# Editing a nanobody against a HicA family toxin

The starting design is a 117-residue nanobody modelled against a type II toxin-antitoxin system HicA family toxin from Acidobacteriota. Every structure here is computed, and each verdict reflects a predicted interface, not a measured affinity.

Target sequence: MSKCEKLLAKAKGSTNNFRFADLCKLAECYGWDLKNQEGSHRIYKNAELDVTHGCRQTFQNENGKAKPYQVKQLLSAIEHLEVKNEK

Starting nanobody: QVQLQESGGGLVQPGGSLRLSCAASGFTSPIFIMRWYRQAPGEEREFVAFIILTSGTINYADSVKGRFTISRDNGKNTLYLQMNSLKPEDTAVYFCVARDDDTRTSWGQGTQVTVSS

Here is the predicted structure of the unmutated complex.
Amino acid sequence: MSKCEKLLAKAKGSTNNFRFADLCKLAECYGWDLKNQEGSHRIYKNAELDVTHGCRQTFQNENGKAKPYQVKQLLSAIEHLEVKNEK
Amino acid sequence: QVQLQESGGGLVQPGGSLRLSCAASGFTSPIFIMRWYRQAPGEEREFVAFIILTSGTINYADSVKGRFTISRDNGKNTLYLQMNSLKPEDTAVYFCVARDDDTRTSWGQGTQVTVSS
């Protein structure tokens, strides 16, 4: 199992103690790129999705932890990627 | 050392077809996702298509959906882009991009596609 697949599985298993760095890395695995950083906020964009499917993700660093709802939002956007052109 | 080598670009008439190839070698971590991007002069790079190599998940930009087909060769990390029904708007340098399991991104040097009468 790849590191990217392990990160996805970890996030699906628990959103409450997910590290901020791991959230950023999970997004990067699936095609989000860092576009801007403002204080504790990072803004990621994935050109493969439209606005309604989570092309923009904003992550906040809370003392090294990710906010659970932001993990959930990324997971939903990854699900849309995996379904959009499924064969 | 990591290498991405694109090929298959050229000049083609509107309505024509081209097949781009990208050979990947030298990766020390498994490649997770491979993509095609394109860039026309004076414009930002634009996503074209991706494939997630572990799951086989494929996705296309709306502007190319139904005309372009992404695929890969088993066991050789070679990525293809079959481009049909080409339009002048498809004129660009096409880049192969690989992101490995450590989120390291590698870009090819690009191959020119020109669609003109």

Numbering runs sequentially along each chain, without an antibody numbering scheme.

CDR3 lies against two target helices. Its Asp101 hydrogen-bonds to target Ser2 and the backbone of Lys3 and Cys4, while its Asp102 pairs with Lys3. Binder Thr103 rests on target Lys25, Glu28 and Cys29, and binder Arg99 reaches the backbone of target Glu28 and Trp32 and the charge of Asp33.

In CDR1, Phe32 covers target Cys4, Cys29 and Tyr30, and Arg35 forms a salt bridge with target Glu48. CDR2 contributes Phe50, Ile52, Thr54 and Asn59, with framework Phe47 alongside. All edits are to the binder, and each design is compared with the incumbent, the best so far.

## Design 1: p.Ile58Thr and p.Thr103Ala

With p.Ile58Thr and p.Thr103Ala, predicted binding is about unchanged. Position 58 only grazes target Asn85 either way. Alanine at 103 still packs on target Glu28 and Cys29, but loses Lys25 and, lacking a hydroxyl, the hydrogen bond to Glu28. That bond appears dispensable here. The starting design remains the incumbent.

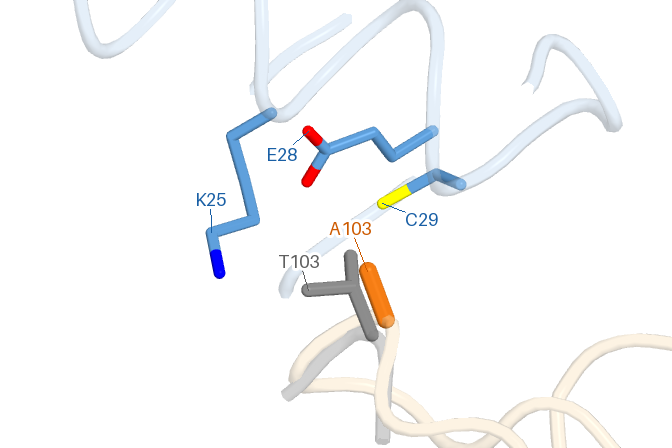
Position 103 with the old threonine in gray, the new alanine in orange, and target Lys25, Glu28 and Cys29 in blue. Dashes in these pictures mark polar contacts in a single prediction; the text follows the consensus of the predictions, so the two can differ.

## Design 2: p.Phe32Pro and p.Arg99Tyr

Combining p.Phe32Pro and p.Arg99Tyr gives a much poorer predicted binder, with no reliable placement on the target. Proline cannot supply the ring that covers target Cys4, Cys29 and Tyr30, and tyrosine has no positive charge for target Asp33. Either loss could be responsible, and both edits are dropped.

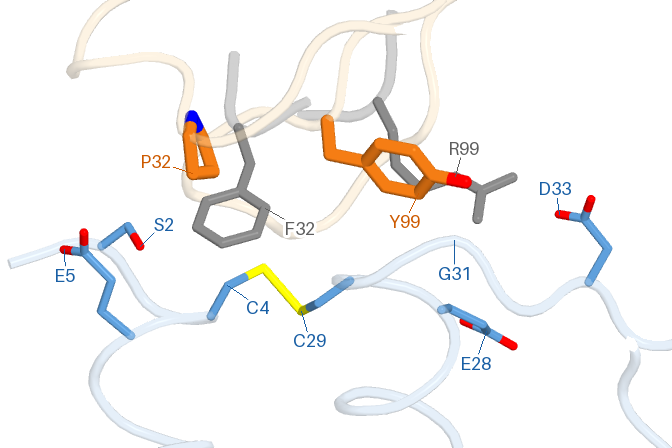
p.Arg99Tyr and p.Phe32Pro, with target Cys4, Glu28, Cys29 and Asp33 among the residues drawn.

## Design 3: p.Arg35Lys and p.Asp101Ala

The p.Arg35Lys, p.Asp101Ala design is a far poorer predicted binder and has no dependable pose. Lysine keeps the charge but lacks the branched end of Arg35, which engages both target Glu48 and the Gly31 backbone. Alanine removes a carboxylate that accepts backbone hydrogen bonds at the start of a target helix, a classic site for aspartate. The two effects cannot be separated.

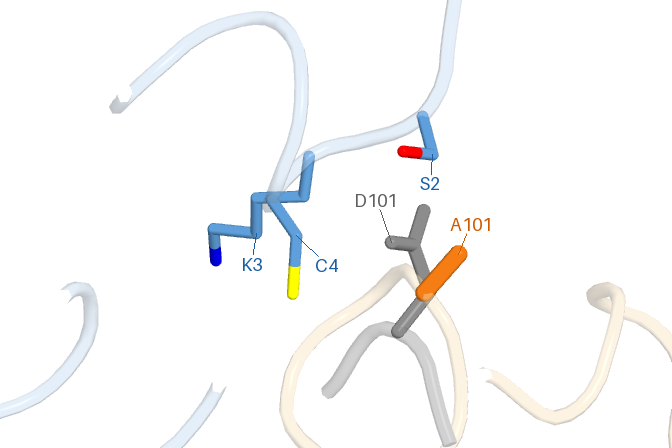
p.Asp101Ala beside target Ser2, Lys3 and Cys4.

## Design 4: p.Thr54Ser and p.Thr103Ala

Together, p.Thr54Ser and p.Thr103Ala make a poorer predicted binder. Serine keeps the hydrogen bond to target Glu5 but gives up threonine's packing there, and binder Ala103 now touches only target Glu28. Since design 1 tolerates that alanine, the cost may come from the serine or from thinning two contacts at once.

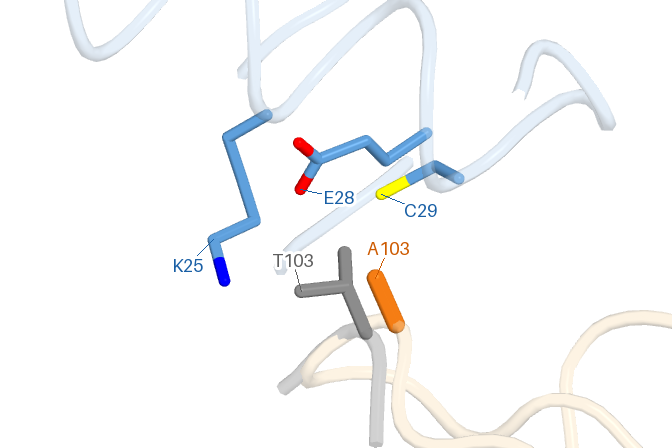
p.Thr103Ala next to target Lys25, Glu28 and Cys29.

## Design 5: p.Ile33Asn, p.Asp101Ser and p.Thr103Ala

Applying p.Ile33Asn, p.Asp101Ser and p.Thr103Ala produces a much poorer predicted binder whose position is uncertain. Binder Ile33 only brushes target Cys29, though a polar replacement could unsettle CDR1. Serine at 101 is shorter than aspartate and uncharged, so it probably cannot reproduce the bonds to target Ser2, Lys3 and Cys4.

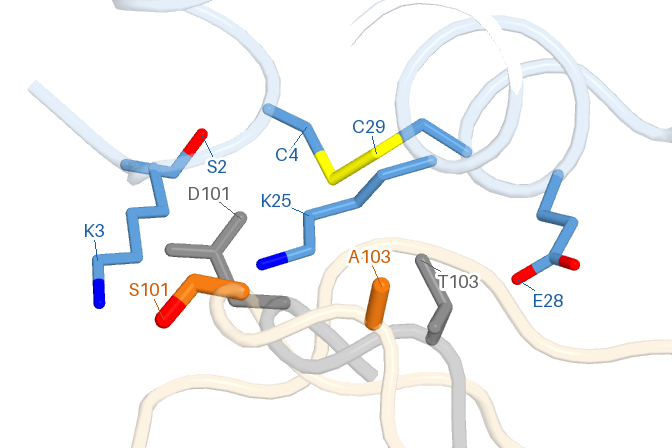
p.Asp101Ser and p.Thr103Ala with target Ser2, Lys3, Cys4, Lys25, Glu28 and Cys29.

## Design 6: p.Ile33Val and p.Thr103Ile

The pair p.Ile33Val and p.Thr103Ile is a far poorer predicted binder, with no convincing docked arrangement. Valine trims a side chain that has little target contact. Isoleucine puts extra hydrophobic bulk where threonine hydrogen-bonds to target Glu28. Crowding is plausible, as the smaller alanine can be tolerated, but the valine may matter too.

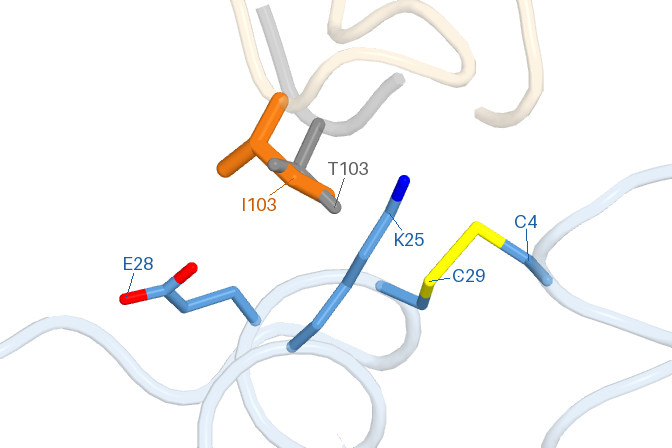
p.Thr103Ile near target Cys4, Lys25, Glu28 and Cys29.

## Design 7: p.Ile52Leu and p.Leu53Ile

Swapping isomers through p.Ile52Leu and p.Leu53Ile yields a comparable predicted binder. Leucine packs on target Tyr30 as isoleucine does, and position 53 has no lasting target contact with either residue. Binder Phe32 picks up target Glu5, but the incumbent stays.

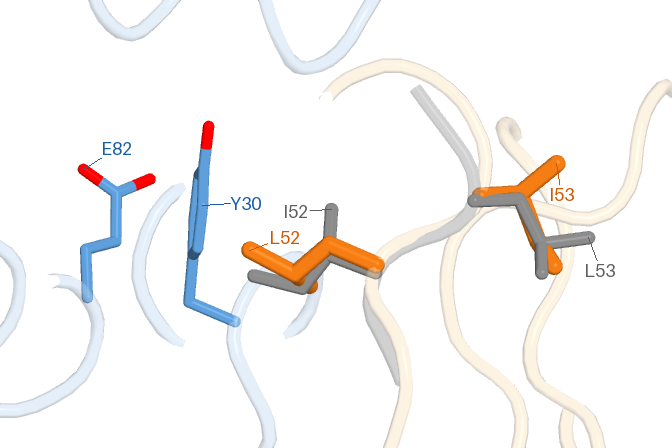
p.Ile52Leu and p.Leu53Ile with target Tyr30 and Glu82.

## Design 8: p.Asn59Glu and p.Asp101Leu

With p.Asn59Glu and p.Asp101Leu, the nanobody is a much poorer predicted binder and cannot be placed reliably. Leucine is roughly aspartate's shape but cannot accept hydrogen bonds from the start of the target helix. Glutamate at 59 might pair with target Lys84, which asparagine packs against, but it also adds negative charge to a rather acidic site.

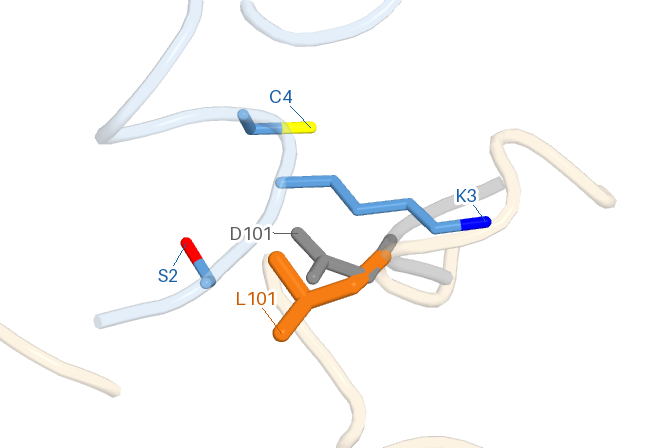
p.Asp101Leu by target Ser2, Lys3 and Cys4, with the variant overlaid on the earlier design's pose.

## Design 9: p.Thr54Val and p.Thr103Ser

A far poorer predicted binder results from p.Thr54Val and p.Thr103Ser, and no trustworthy pose emerges. Valine removes the hydroxyl that bonds to target Glu5, while serine removes a methyl group beside target Lys25, Glu28 and Cys29. These modest changes do not readily explain so large a drop.

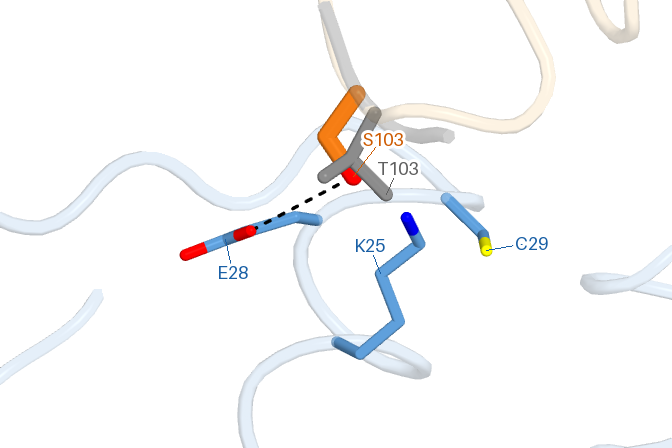
p.Thr103Ser alongside target Lys25, Glu28 and Cys29.

## Design 10: p.Phe50His, p.Asn59Tyr and p.Thr103Glu

The combination of p.Phe50His, p.Asn59Tyr and p.Thr103Glu is a much poorer predicted binder, lacking a settled pose. Histidine puts a more polar ring where phenylalanine packs on target Glu48 and Leu81, and tyrosine adds bulk near target Lys84. Glutamate at 103 would face target Glu28, so repulsion is a reasonable suspect, although no edit is isolated.

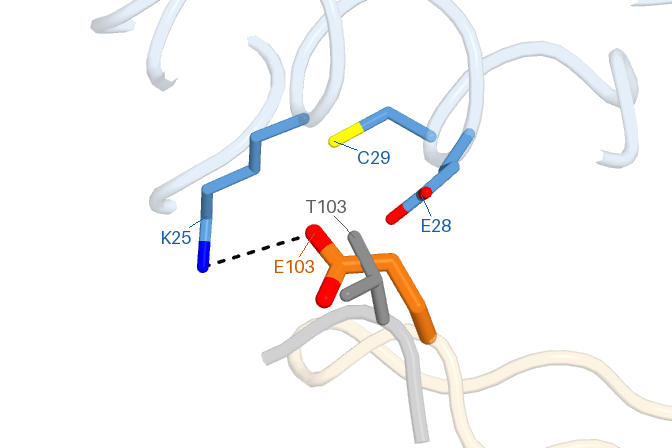
p.Thr103Glu with target Lys25, Glu28 and Cys29.

## Design 11: p.Phe32Gln, p.Ile58Asn and p.Arg99Pro

Introducing p.Phe32Gln, p.Ile58Asn and p.Arg99Pro makes a far poorer predicted binder with no credible placement. Glutamine replaces the ring over target Cys4, Cys29 and Tyr30 with a polar chain. Proline removes arginine's hydrogen bonds and salt bridge and constrains CDR3. Both look more consequential than the change at 58, which barely reaches the target.

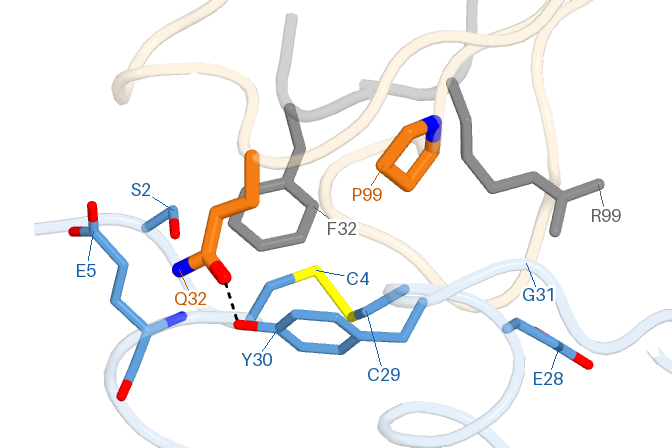
p.Phe32Gln and p.Arg99Pro among target residues including Cys4, Glu28, Cys29 and Tyr30.

## Design 12: p.Phe32Trp and p.Thr103Lys

The design carrying p.Phe32Trp and p.Thr103Lys is a much poorer predicted binder, and its pose is unresolved. Tryptophan stays aromatic but may be too wide for the patch around target Cys4 and Tyr30. Lysine could pair with target Glu28, yet it is long and would also approach target Lys25.

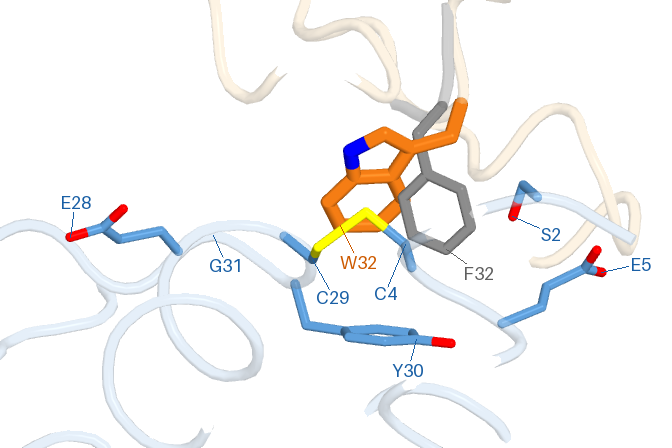
p.Phe32Trp near target Cys4, Glu5, Cys29 and Tyr30, with the variant superposed on the earlier design's pose.

## Design 13: p.Ile52Leu and p.Ile58Thr

Pairing p.Ile52Leu with p.Ile58Thr gives a poorer predicted binder. The backbone of binder Thr58 gains a hydrogen bond to target Asn85, but binder Leu52 no longer holds target Tyr30, and binder Phe47 loses target Ala47. Each edit has appeared in a neutral design, so their effects seem to depend on context. The starting design is still the incumbent.

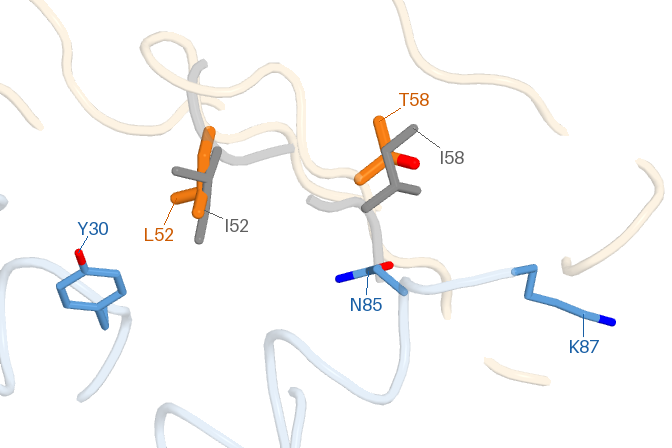
p.Ile58Thr and p.Ile52Leu with target Tyr30, Asn85 and Lys87.

## Design 14: p.Asn59Tyr and p.Asp101Glu

With p.Asn59Tyr and p.Asp101Glu, the design is a better predicted binder. Asparagine only packs on target Lys84, whereas tyrosine spans Lys84 and Glu48, hydrogen-bonding to the former and to the backbone of the latter. Glutamate keeps a carboxylate at target Ser2 and Lys3, trading the backbone bond to Cys4 for packing.

Elsewhere, binder Ile58 forms a backbone pairing with target Glu86, and binder Phe32 and Ile33 gain target Glu5 and Tyr30 respectively, while binder Phe47 loses Ala47. The tyrosine's wider reach is a likely contributor, and both edits enter the new incumbent.

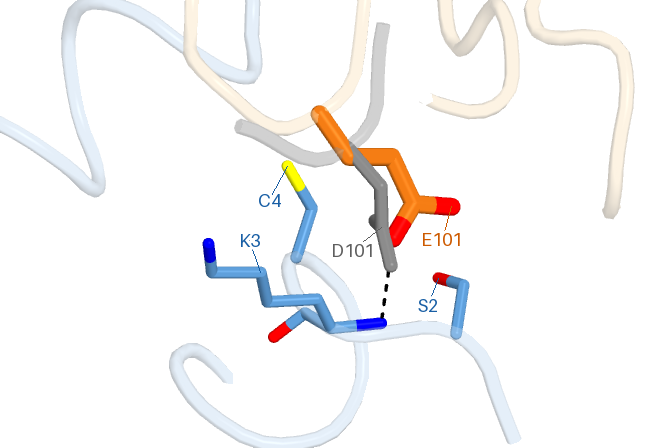
p.Asp101Glu beside target Ser2, Lys3 and Cys4.

## Design 15: p.Thr57Ala and p.Tyr59Ile

Adding p.Thr57Ala and p.Tyr59Ile makes a much better predicted binder. Isoleucine gives up tyrosine's hydrogen bonds but packs on target Leu81 as well as Glu48 and Lys84. Alanine at 57 touches target Glu82 in addition to Asn85, and binder Ser55 gains a hydrogen bond to Glu82. Binder Phe47 recovers target Ala47, while binder Ile33 loses Tyr30.

The smaller side chains may let CDR2 settle closer to the end of the target's last helix. Both are carried forward.

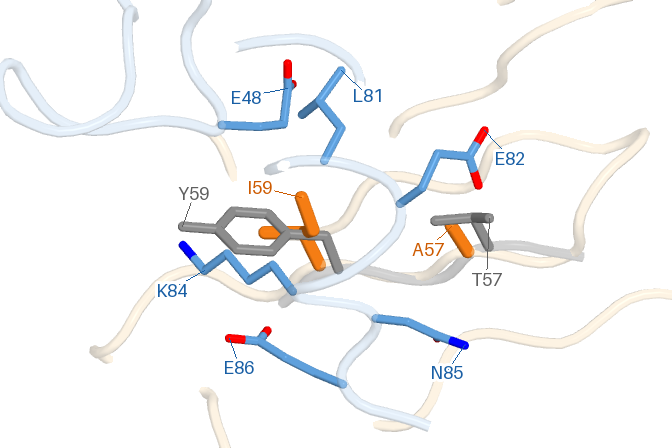
p.Tyr59Ile and p.Thr57Ala with target Glu48, Leu81, Glu82, Lys84, Asn85 and Glu86.

## Design 16: p.Gly56Tyr and p.Ile59Val

The edits p.Gly56Tyr and p.Ile59Val leave a poorer predicted binder. Valine, one carbon shorter, keeps target Glu48 but misses Leu81 and Lys84. Tyrosine at 56 merely skims target Asn85, adding nothing over glycine. Binder Arg35 also loses a salt bridge to target Asp33, and binder Tyr60 a backbone bond to target Glu86. Isoleucine's reach seems useful, and the incumbent stands.

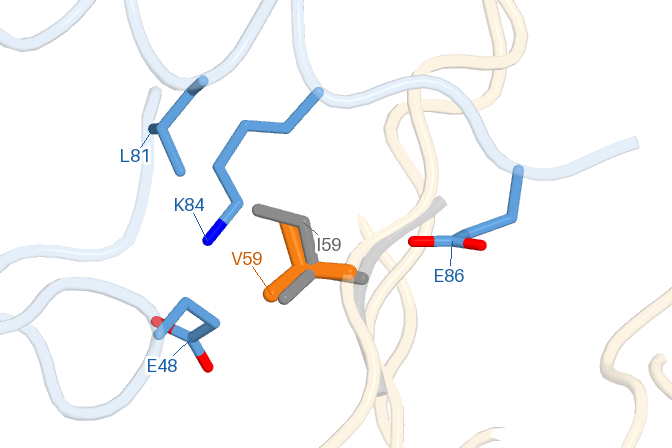
p.Ile59Val near target Glu48, Leu81, Lys84 and Glu86.

## Design 17: p.Ile52Leu, p.Thr54Ser and p.Glu101Asp

Making p.Ile52Leu, p.Thr54Ser and p.Glu101Asp gives a better predicted binder. Leucine now bridges target Tyr30 and Glu82, and the restored aspartate regains the backbone bond to target Cys4. Serine packs on target Glu5 without threonine's hydrogen bond.

Binder Ser55 shifts its bond to the backbone of target Glu82, and binder Ile33 returns to Tyr30, although binder Arg35 and Ala57 lose packing on target Gly31 and Asn85 respectively. Leu52 and Ser54 have both appeared in poorer designs, so the remodelled CDR2 may suit them better. All three edits join the incumbent, with the credit shared.

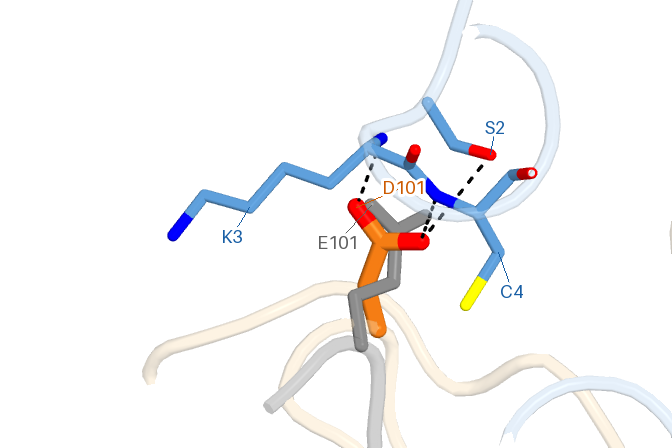
p.Glu101Asp beside target Ser2, Lys3 and Cys4.

## Design 18: p.Phe32Tyr and p.Ile58Gln

With p.Phe32Tyr and p.Ile58Gln, the result is a poorer predicted binder. Tyrosine keeps phenylalanine's packing and adds a hydrogen bond to target Tyr30. Position 58, however, retains its backbone pairing with target Lys84 and loses the one with Glu86. Binder Ile59 gains target Leu81, but binder Ser54, Ala57 and Tyr60 each shed a contact. A loosened CDR2 edge may outweigh the new bond, and neither edit is kept.

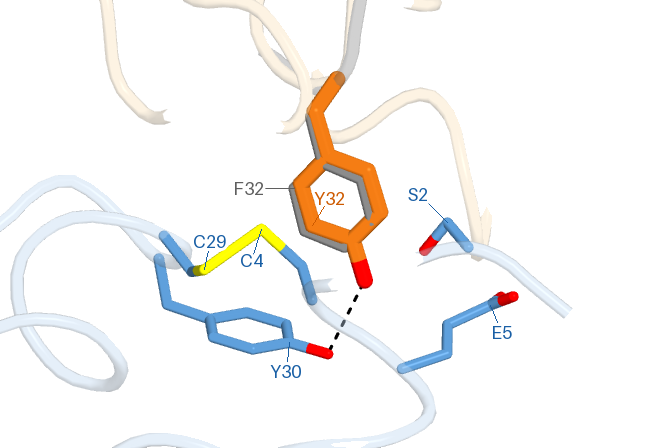
p.Phe32Tyr with target Ser2, Cys4, Glu5, Cys29 and Tyr30.

## Design 19: p.Ala57Thr and p.Ile59Asn

Restoring the starting residues through p.Ala57Thr and p.Ile59Asn produces a much poorer predicted binder. Asparagine touches only target Asn85, where isoleucine packs on Glu48, Lys84 and Glu86. Threonine keeps target Glu82 but loses Lys84. Binder Leu52 and Ser55 also lose interactions with Glu82, and binder Ile33 leaves Tyr30. This supports Ala57 and Ile59 as a pair, without ranking them.

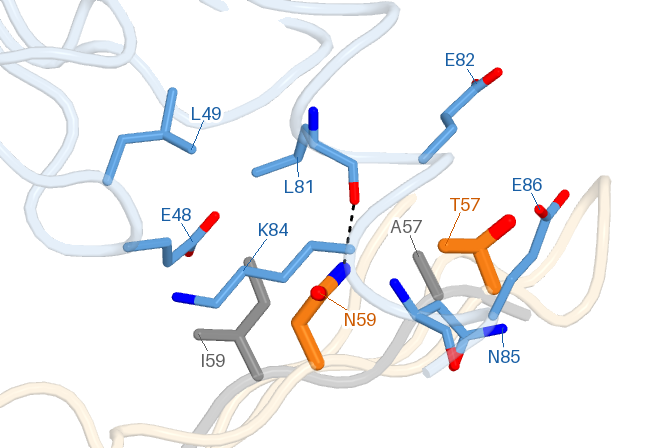
p.Ile59Asn and p.Ala57Thr with target residues including Glu48, Glu82, Lys84, Asn85 and Glu86.

## The resulting nanobody

Design 17 is the overall best, a far better predicted binder than the start, with a confidently modelled interface. Its net edits, all in CDR2, are p.Ile52Leu, p.Thr54Ser, p.Thr57Ala and p.Asn59Ile.

Final sequence: QVQLQESGGGLVQPGGSLRLSCAASGFTSPIFIMRWYRQAPGEEREFVAFILLSSGAIIYADSVKGRFTISRDNGKNTLYLQMNSLKPEDTAVYFCVARDDDTRTSWGQGTQVTVSS

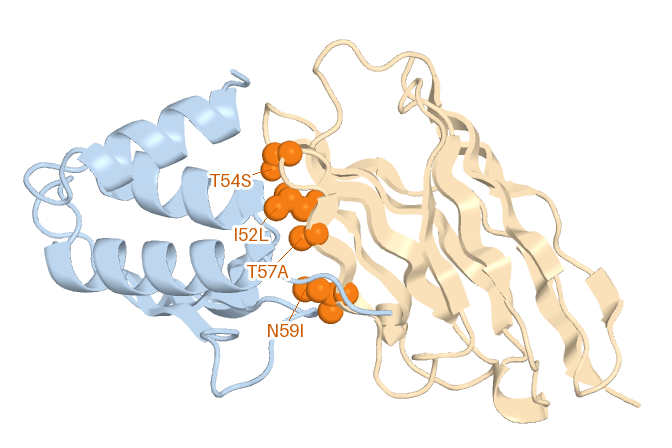
The final complex, with the target in pale blue, the binder in pale orange and side chains that differ from the start as orange spheres.

## What this target wants from a binder

The predictions favor keeping the original anchors: Phe32 over target Cys4, Cys29 and Tyr30, Arg35 and Arg99 facing target Glu48 and Asp33, and Phe47 and Phe50 around target Glu48. They also favor a carboxylate at binder 101 against target Ser2 to Cys4, with aspartate in the best design, and a compact threonine at 103.

The predicted gains center on CDR2, where small Ala57 and hydrophobic Ile59 lie against the target's C-terminal stretch and Leu52 links target Tyr30 to Glu82. In that arrangement, binder Ile58 pairs its backbone with target Lys84 and Glu86, and framework Tyr60, Lys65 and Gly66 engage target Glu86 and Lys87.

The predictions discourage an uncharged residue at 101, bulky or charged residues at 103, replacing Phe32 or either arginine, and valine or asparagine at 59. Every design combines several edits, so these preferences are inferences about individual positions.